# Nanobody variants against a bacterial RES domain-containing protein

Target, the RES domain-containing protein: MPRLWRISNHADLTGRGGLRAGGRWHSRGHPVVYTTQHPAAALLEALVHLELDGSERLPRRFRLLEIEAPDALPTGSLRAASLARNWRDDEQRTRALGDAWLRAGRSALLFVPSAIVPRTRNCLLNPLHGDAARLRIVSAVRYPFDARLFR

Starting nanobody: DVQLVESGGGLVQAGGSLRLSCAASGFTFSDYVMYWGRQAPGKGREWVSGLSPGEDITAYASSVKGRFTISRDNAKNTLYLQMNNLKPEDTALYYCARPNLFSGYGSRYAYWGQGTQVTVSS

## The site

The site centred on the target's Pro127–Gly130 stretch, flanked by its Ala11–Thr14 and Arg28–Pro31 loops, a helix carrying Arg103, and the Ile137–Ala140 strand. The starting nanobody met it with all three CDRs and with framework residues Trp47 and Lys65. Numbering runs sequentially along each chain and follows no antibody scheme.

All structures were predicted, and whether a mutation helped, harmed or maintained binding was decided by computation, with nothing measured. Each round tested one mutation against the baseline, the best design up to that point.

## CDR1 and CDR2 around target Leu128

Round 1 tested Ile57→Tyr in CDR2, where the isoleucine had rested on target Pro31 and Leu128. The variant outperformed the starting design in silico and became the baseline. The tyrosine lay against target Gly29 and His30 instead, suggesting that a longer, flat side chain suited this loop.

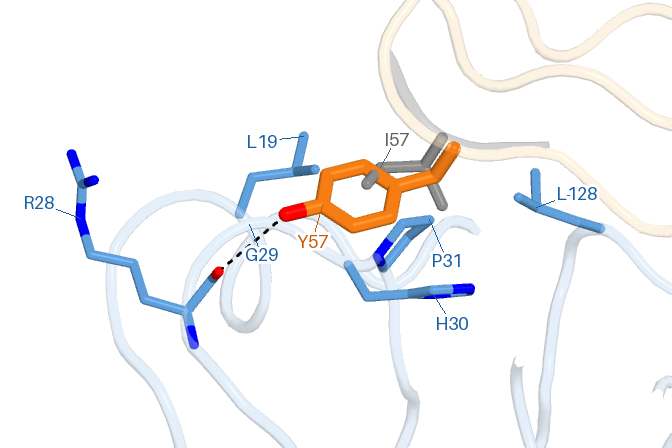
Ile57→Tyr, with the old side chain in gray, the new one in orange, and target residues including Gly29, His30, Pro31 and Leu128 in blue. These views use one predicted model apiece and draw its polar contacts as dashes; a bond that most other predictions lack is treated as absent in the text.

Round 2 made Tyr35→Pro in CDR1. The tyrosine had hydrogen-bonded to the backbone of target Pro127 and His129 while contacting Leu128 and Gly130. In silico, proline underperformed by a wide margin, and the nanobody could not be placed reliably. Losing the ring and hydroxyl probably removed an anchor, and proline may also have distorted the binder's backbone.

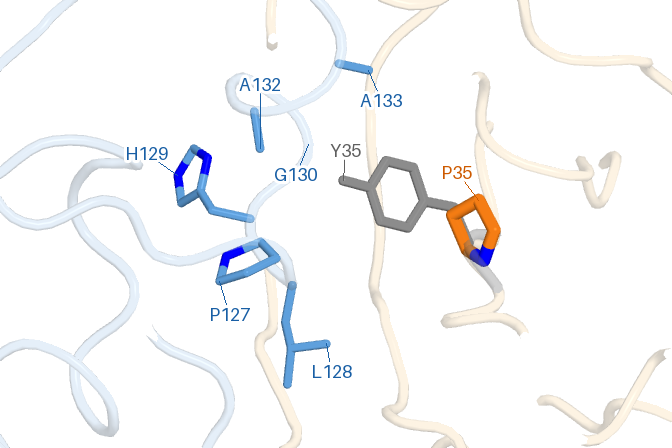
Tyr35→Pro laid onto the baseline pose, near target Pro127–Gly130.

## CDR3 between the target's loop and strand

In round 3, Tyr105→Ile replaced a CDR3 residue that had only grazed target Ile137. It underperformed the baseline in silico. Isoleucine kept no consistent contact with the target, perhaps because it lacked the reach to meet the strand.

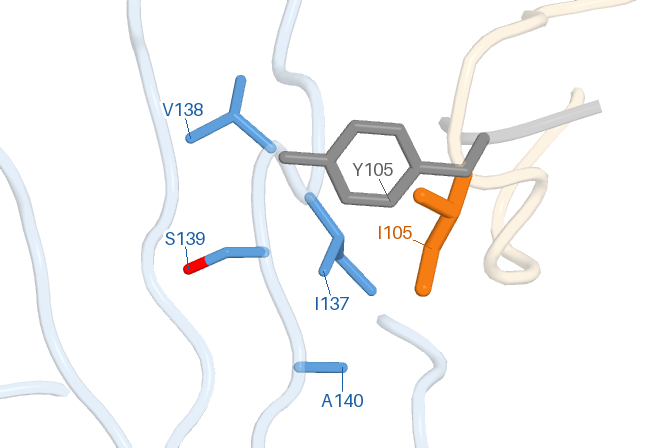
Tyr105→Ile beside target Ile137–Ala140.

Phe102→Gly, in round 4, removed a CDR3 ring that had leaned on target Asp12 and Thr14. This variant far outperformed the baseline in silico and was carried forward. Glycine made only faint contact with target Ala11, Asp12, Leu13 and Ile137, so added packing did not explain the gain. Less bulk or more backbone freedom may have let CDR3 settle more comfortably.

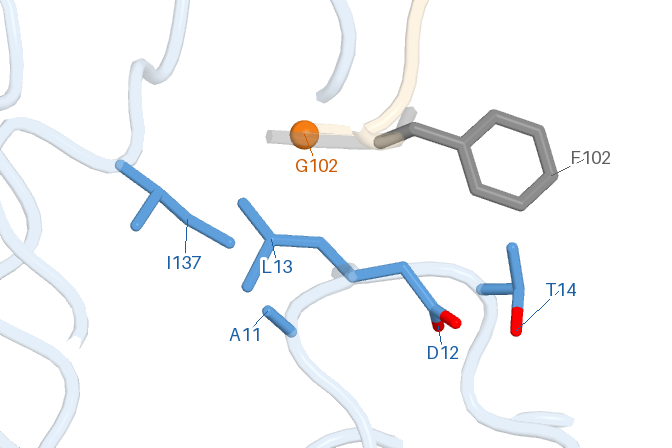
Phe102→Gly with target Ala11–Thr14 and Ile137.

Round 5 exchanged that lightly touching glycine through Gly102→Tyr. The result underperformed in silico, and glycine stayed. Tyrosine did lie against target Asp12, but both aromatic residues ranked below glycine, implying that a ring here cost more than its contacts returned.

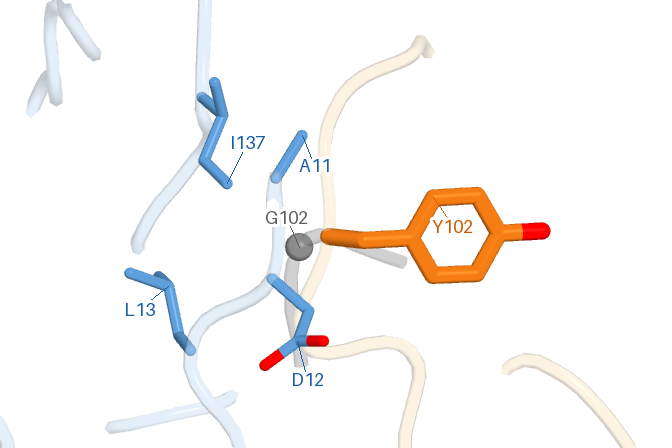
Gly102→Tyr with target Ala11–Leu13 and Ile137.

## CDR2 facing target Leu128

Round 6 introduced Gly50→Ser at a CDR2 position that had just brushed target Leu128. Serine underperformed heavily in silico, leaving no dependable model of the complex. There may have been no room for even a small side chain, or the binder's backbone may have needed glycine.

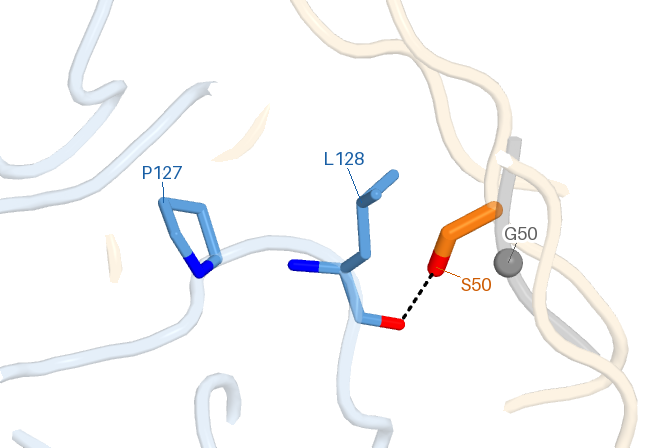
Gly50→Ser near target Pro127 and Leu128.

Ala59→Tyr followed in round 7, at a CDR2 alanine whose methyl group had sat against target Leu128. The variant greatly underperformed the baseline in silico, and its position on the target was uncertain. The ring was plausibly too large for the space.

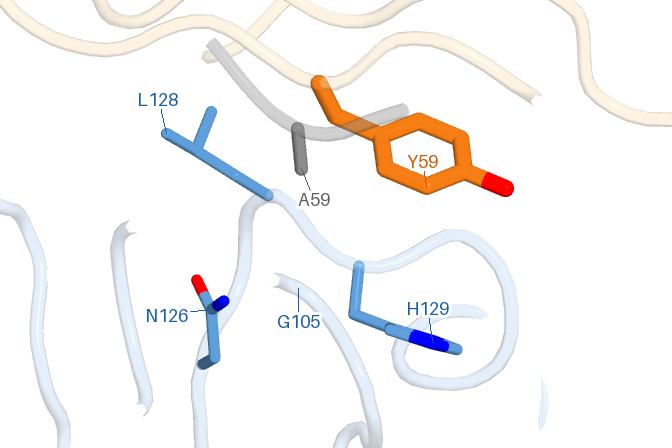
Ala59→Tyr with target Gly105, Asn126, Leu128 and His129.

## CDR3 near target Leu13, Ala132 and Ala133

Round 8 tested Leu101→Phe in CDR3. The leucine had shared a backbone-to-backbone hydrogen bond with target Leu13 and nestled among Leu13, Thr14 and Ala132. Phenylalanine underperformed by a large margin in silico. It kept all those interactions and added target Pro127, so the contacts alone did not account for the loss. The rigid ring may have fitted less well than leucine's branched tip.

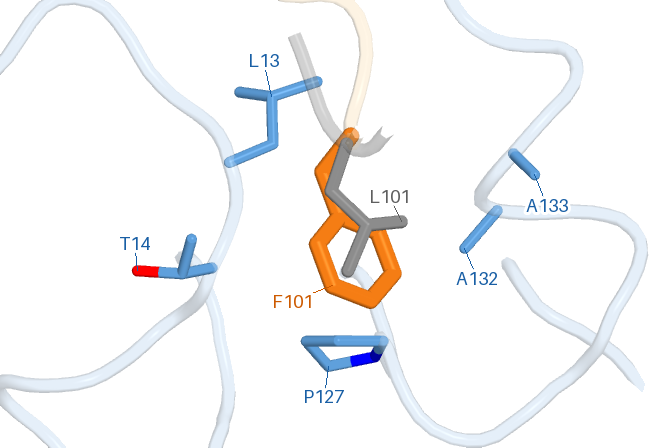
Leu101→Phe among target Leu13, Thr14, Pro127, Ala132 and Ala133.

In round 9, Pro99→Ile changed a CDR3 proline in marginal contact with target Ala133. In silico, the variant underperformed severely. Isoleucine found no lasting contact, while binder Leu101 traded target Thr14 for Pro127 and binder Tyr105 gained target Ser139. These shifts suggested that the proline had helped to set the shape of CDR3.

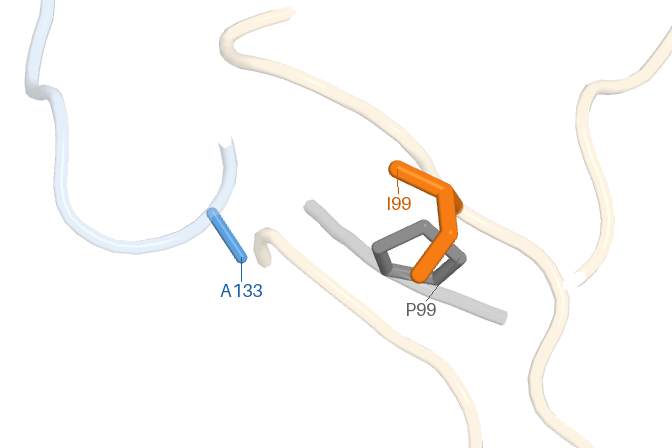
Pro99→Ile beside target Ala133.

## The centre and rim of the interface

Round 10 tried Tyr35→Val, replacing the CDR1 side chain that bonded to the backbone of target Pro127 and His129. Valine far underperformed the baseline in silico and gave no trustworthy binding orientation. It suits a strand much better than proline does, so the missing reach and hydroxyl seemed the likelier common cause.

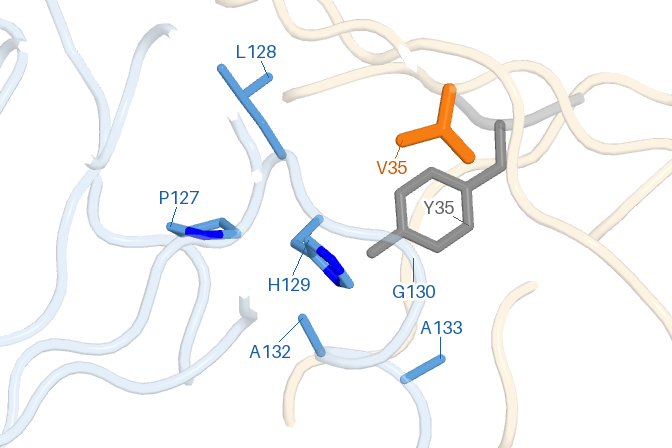
Tyr35→Val near target Pro127–Gly130.

Round 11 made Ser103→Asp in CDR3. This serine had formed a backbone hydrogen bond with target Ala11 in the starting design, but in the baseline it merely skimmed Ala11 and Asp12. The variant roughly matched the baseline in silico and was not adopted. Aspartate had no persistent target contact, and its charge was presumably accommodated by solvent.

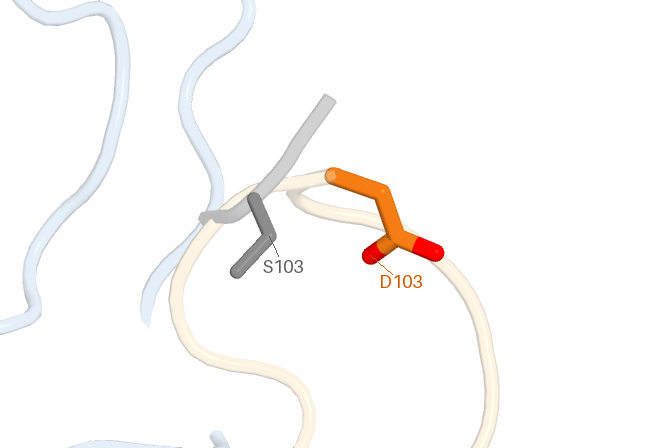
Ser103→Asp, with the old binder laid onto the new pose and no target residue close enough to draw.

With Tyr35→Gly, round 12 removed the hydrogen-bonding side chain that had lain against target Leu128 and Gly130. This design underperformed sharply in silico, with no convincing placement on the target. Like proline and valine, glycine probably could neither fill the space nor reach the target's backbone.

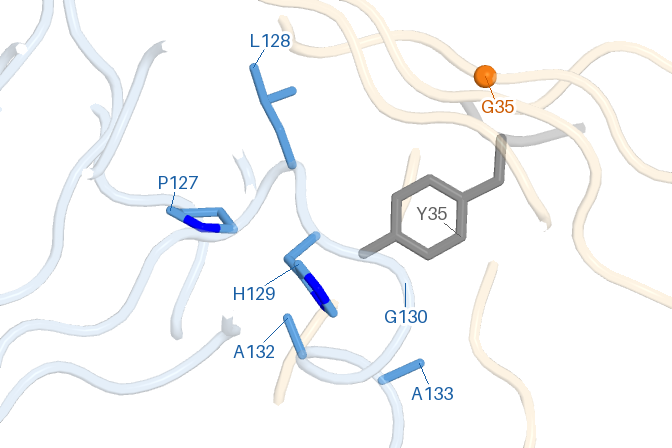
Tyr35→Gly near target Pro127–Gly130.

Thr58→Leu, in round 13, altered a CDR2 residue at the fringe of target Leu128. It underperformed the baseline in silico. Leucine touched that residue just as lightly, while binder Tyr105 gained target Ile137 and Ala140, and binder Arg108 gained target Arg136. These distant additions offered no clear reason for the decline.

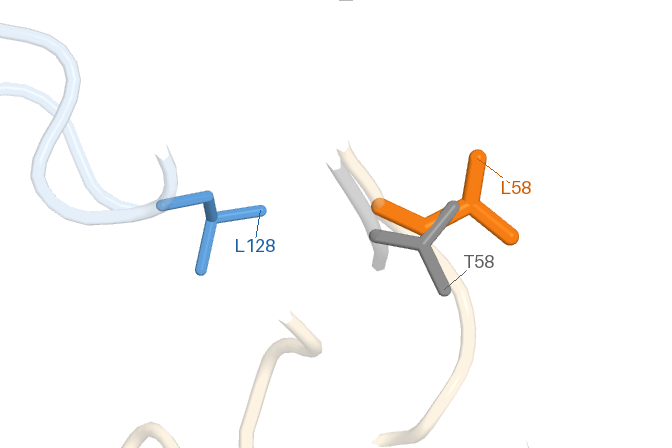
Thr58→Leu beside target Leu128.

## CDR1 and CDR2 along target Pro127–Gly130

Round 14 tested Val33→Glu in CDR1, where valine had pressed against target Leu128. Glutamate underperformed greatly in silico, and the complex could not be modelled with confidence. Burying a charge against a hydrophobic leucine was the likely penalty.

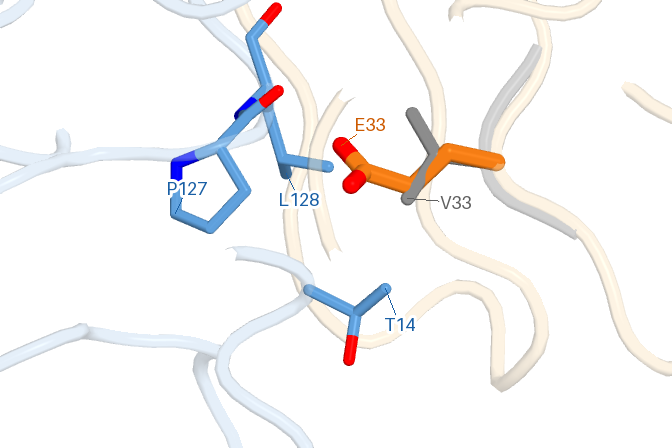
Val33→Glu laid onto the baseline pose, with target Thr14, Pro127 and Leu128.

In round 15, Tyr35→Trp put a larger aromatic in place of the tyrosine bonded to target Pro127 and His129. The variant underperformed in silico by a wide margin. Tryptophan kept the bond to target Pro127 and the Gly130 contact, and added Ala133, but lost the His129 bond and the Leu128 contact. Elsewhere, binder Val33 gained target Pro31, binder Tyr57 gained target Arg103, and binder Leu101 exchanged target Thr14 for Pro127. Being aromatic was apparently insufficient without tyrosine's shape and hydroxyl.

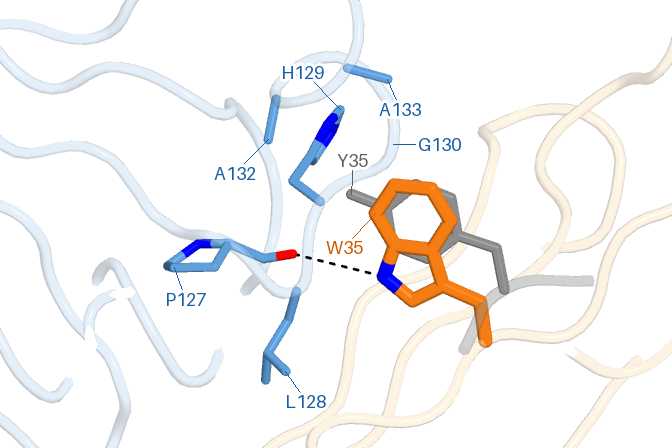
Tyr35→Trp with target Pro127–Gly130, Ala132 and Ala133.

Round 16 used Val33→Ile to lengthen the CDR1 side chain resting on target Leu128. Isoleucine outperformed valine in silico and joined the baseline. It retained target Leu128 and also reached Pro127, so the extra carbon probably filled a small hydrophobic gap.

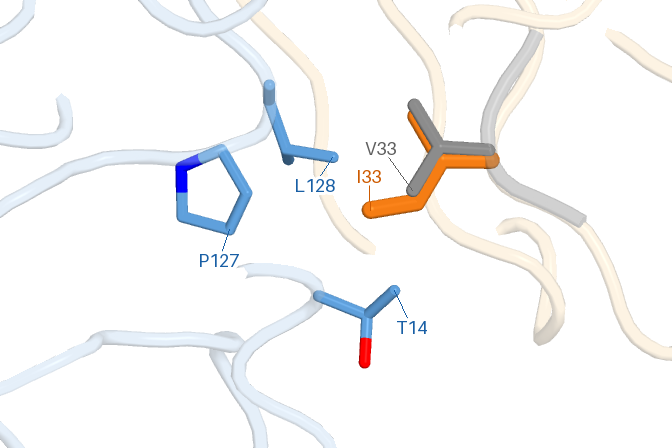
Val33→Ile with target Thr14, Pro127 and Leu128.

Round 17 made Ala59→Met at the CDR2 alanine seated against target Leu128. In silico, methionine underperformed the baseline, although it kept that contact and added target Gly105. The loss was milder than with tyrosine, consistent with a tight space that tolerated a flexible chain better than a ring but preferred alanine.

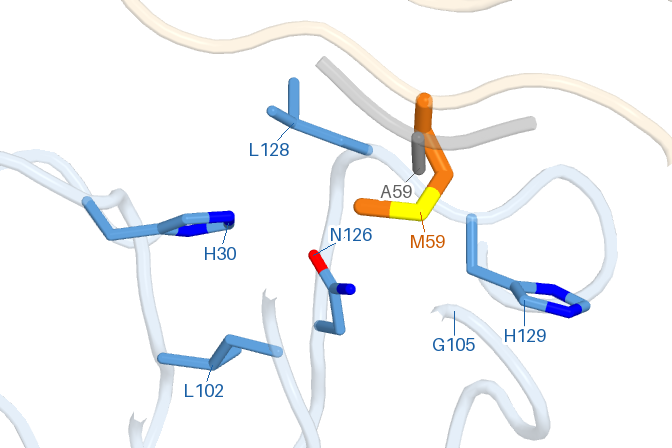
Ala59→Met with target residues including Gly105, Asn126, Leu128 and His129.

## The whole interface

The best design carried Val33→Ile + Ile57→Tyr + Phe102→Gly. It far outperformed the starting nanobody in silico, and its interface was predicted with confidence.

Final nanobody: DVQLVESGGGLVQAGGSLRLSCAASGFTFSDYIMYWGRQAPGKGREWVSGLSPGEDYTAYASSVKGRFTISRDNAKNTLYLQMNNLKPEDTALYYCARPNLGSGYGSRYAYWGQGTQVTVSS

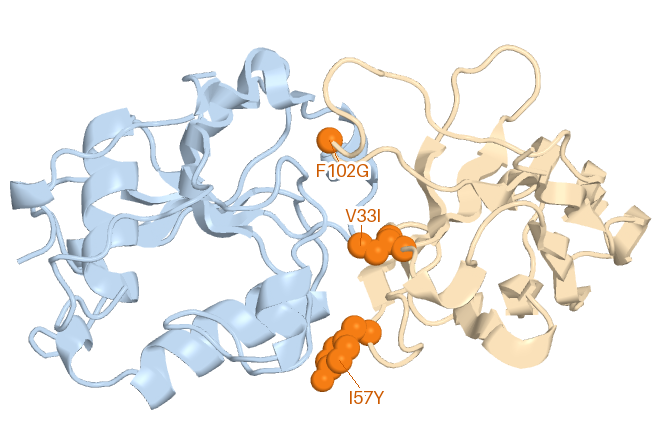
The final complex, with the target in pale blue, the binder in pale orange, and side chains that differ from the start as orange spheres.

The predictions favored a binder that closely enclosed target Leu128, here with Ile33, Tyr35, Ser52 and Ala59. Binder Tyr35 also hydrogen-bonded to the target's backbone, and every replacement tried fared far worse. Among the residues compared, binder position 33 did best with hydrophobic isoleucine, position 57 with a tyrosine against target Gly29 and His30, and positions 50 and 59 with small glycine and alanine, respectively. Binder Trp47 covered target His129 and Gly130, and binder Lys65 bonded to the backbone of target Arg103 and Ala104, though neither was varied.

In CDR3, the predictions favored proline at 99, glycine at 102, a leucine at 101 paired with the backbone of target Leu13, and a tyrosine at 105, which finally lay along target Ile137–Ala140. Binder position 103 accepted serine or aspartate. The computed rankings argued against a negative charge at binder position 33, extra bulk at 50 or 59, leucine at 58, and aromatic rings at 101 or 102, even where such changes added contacts.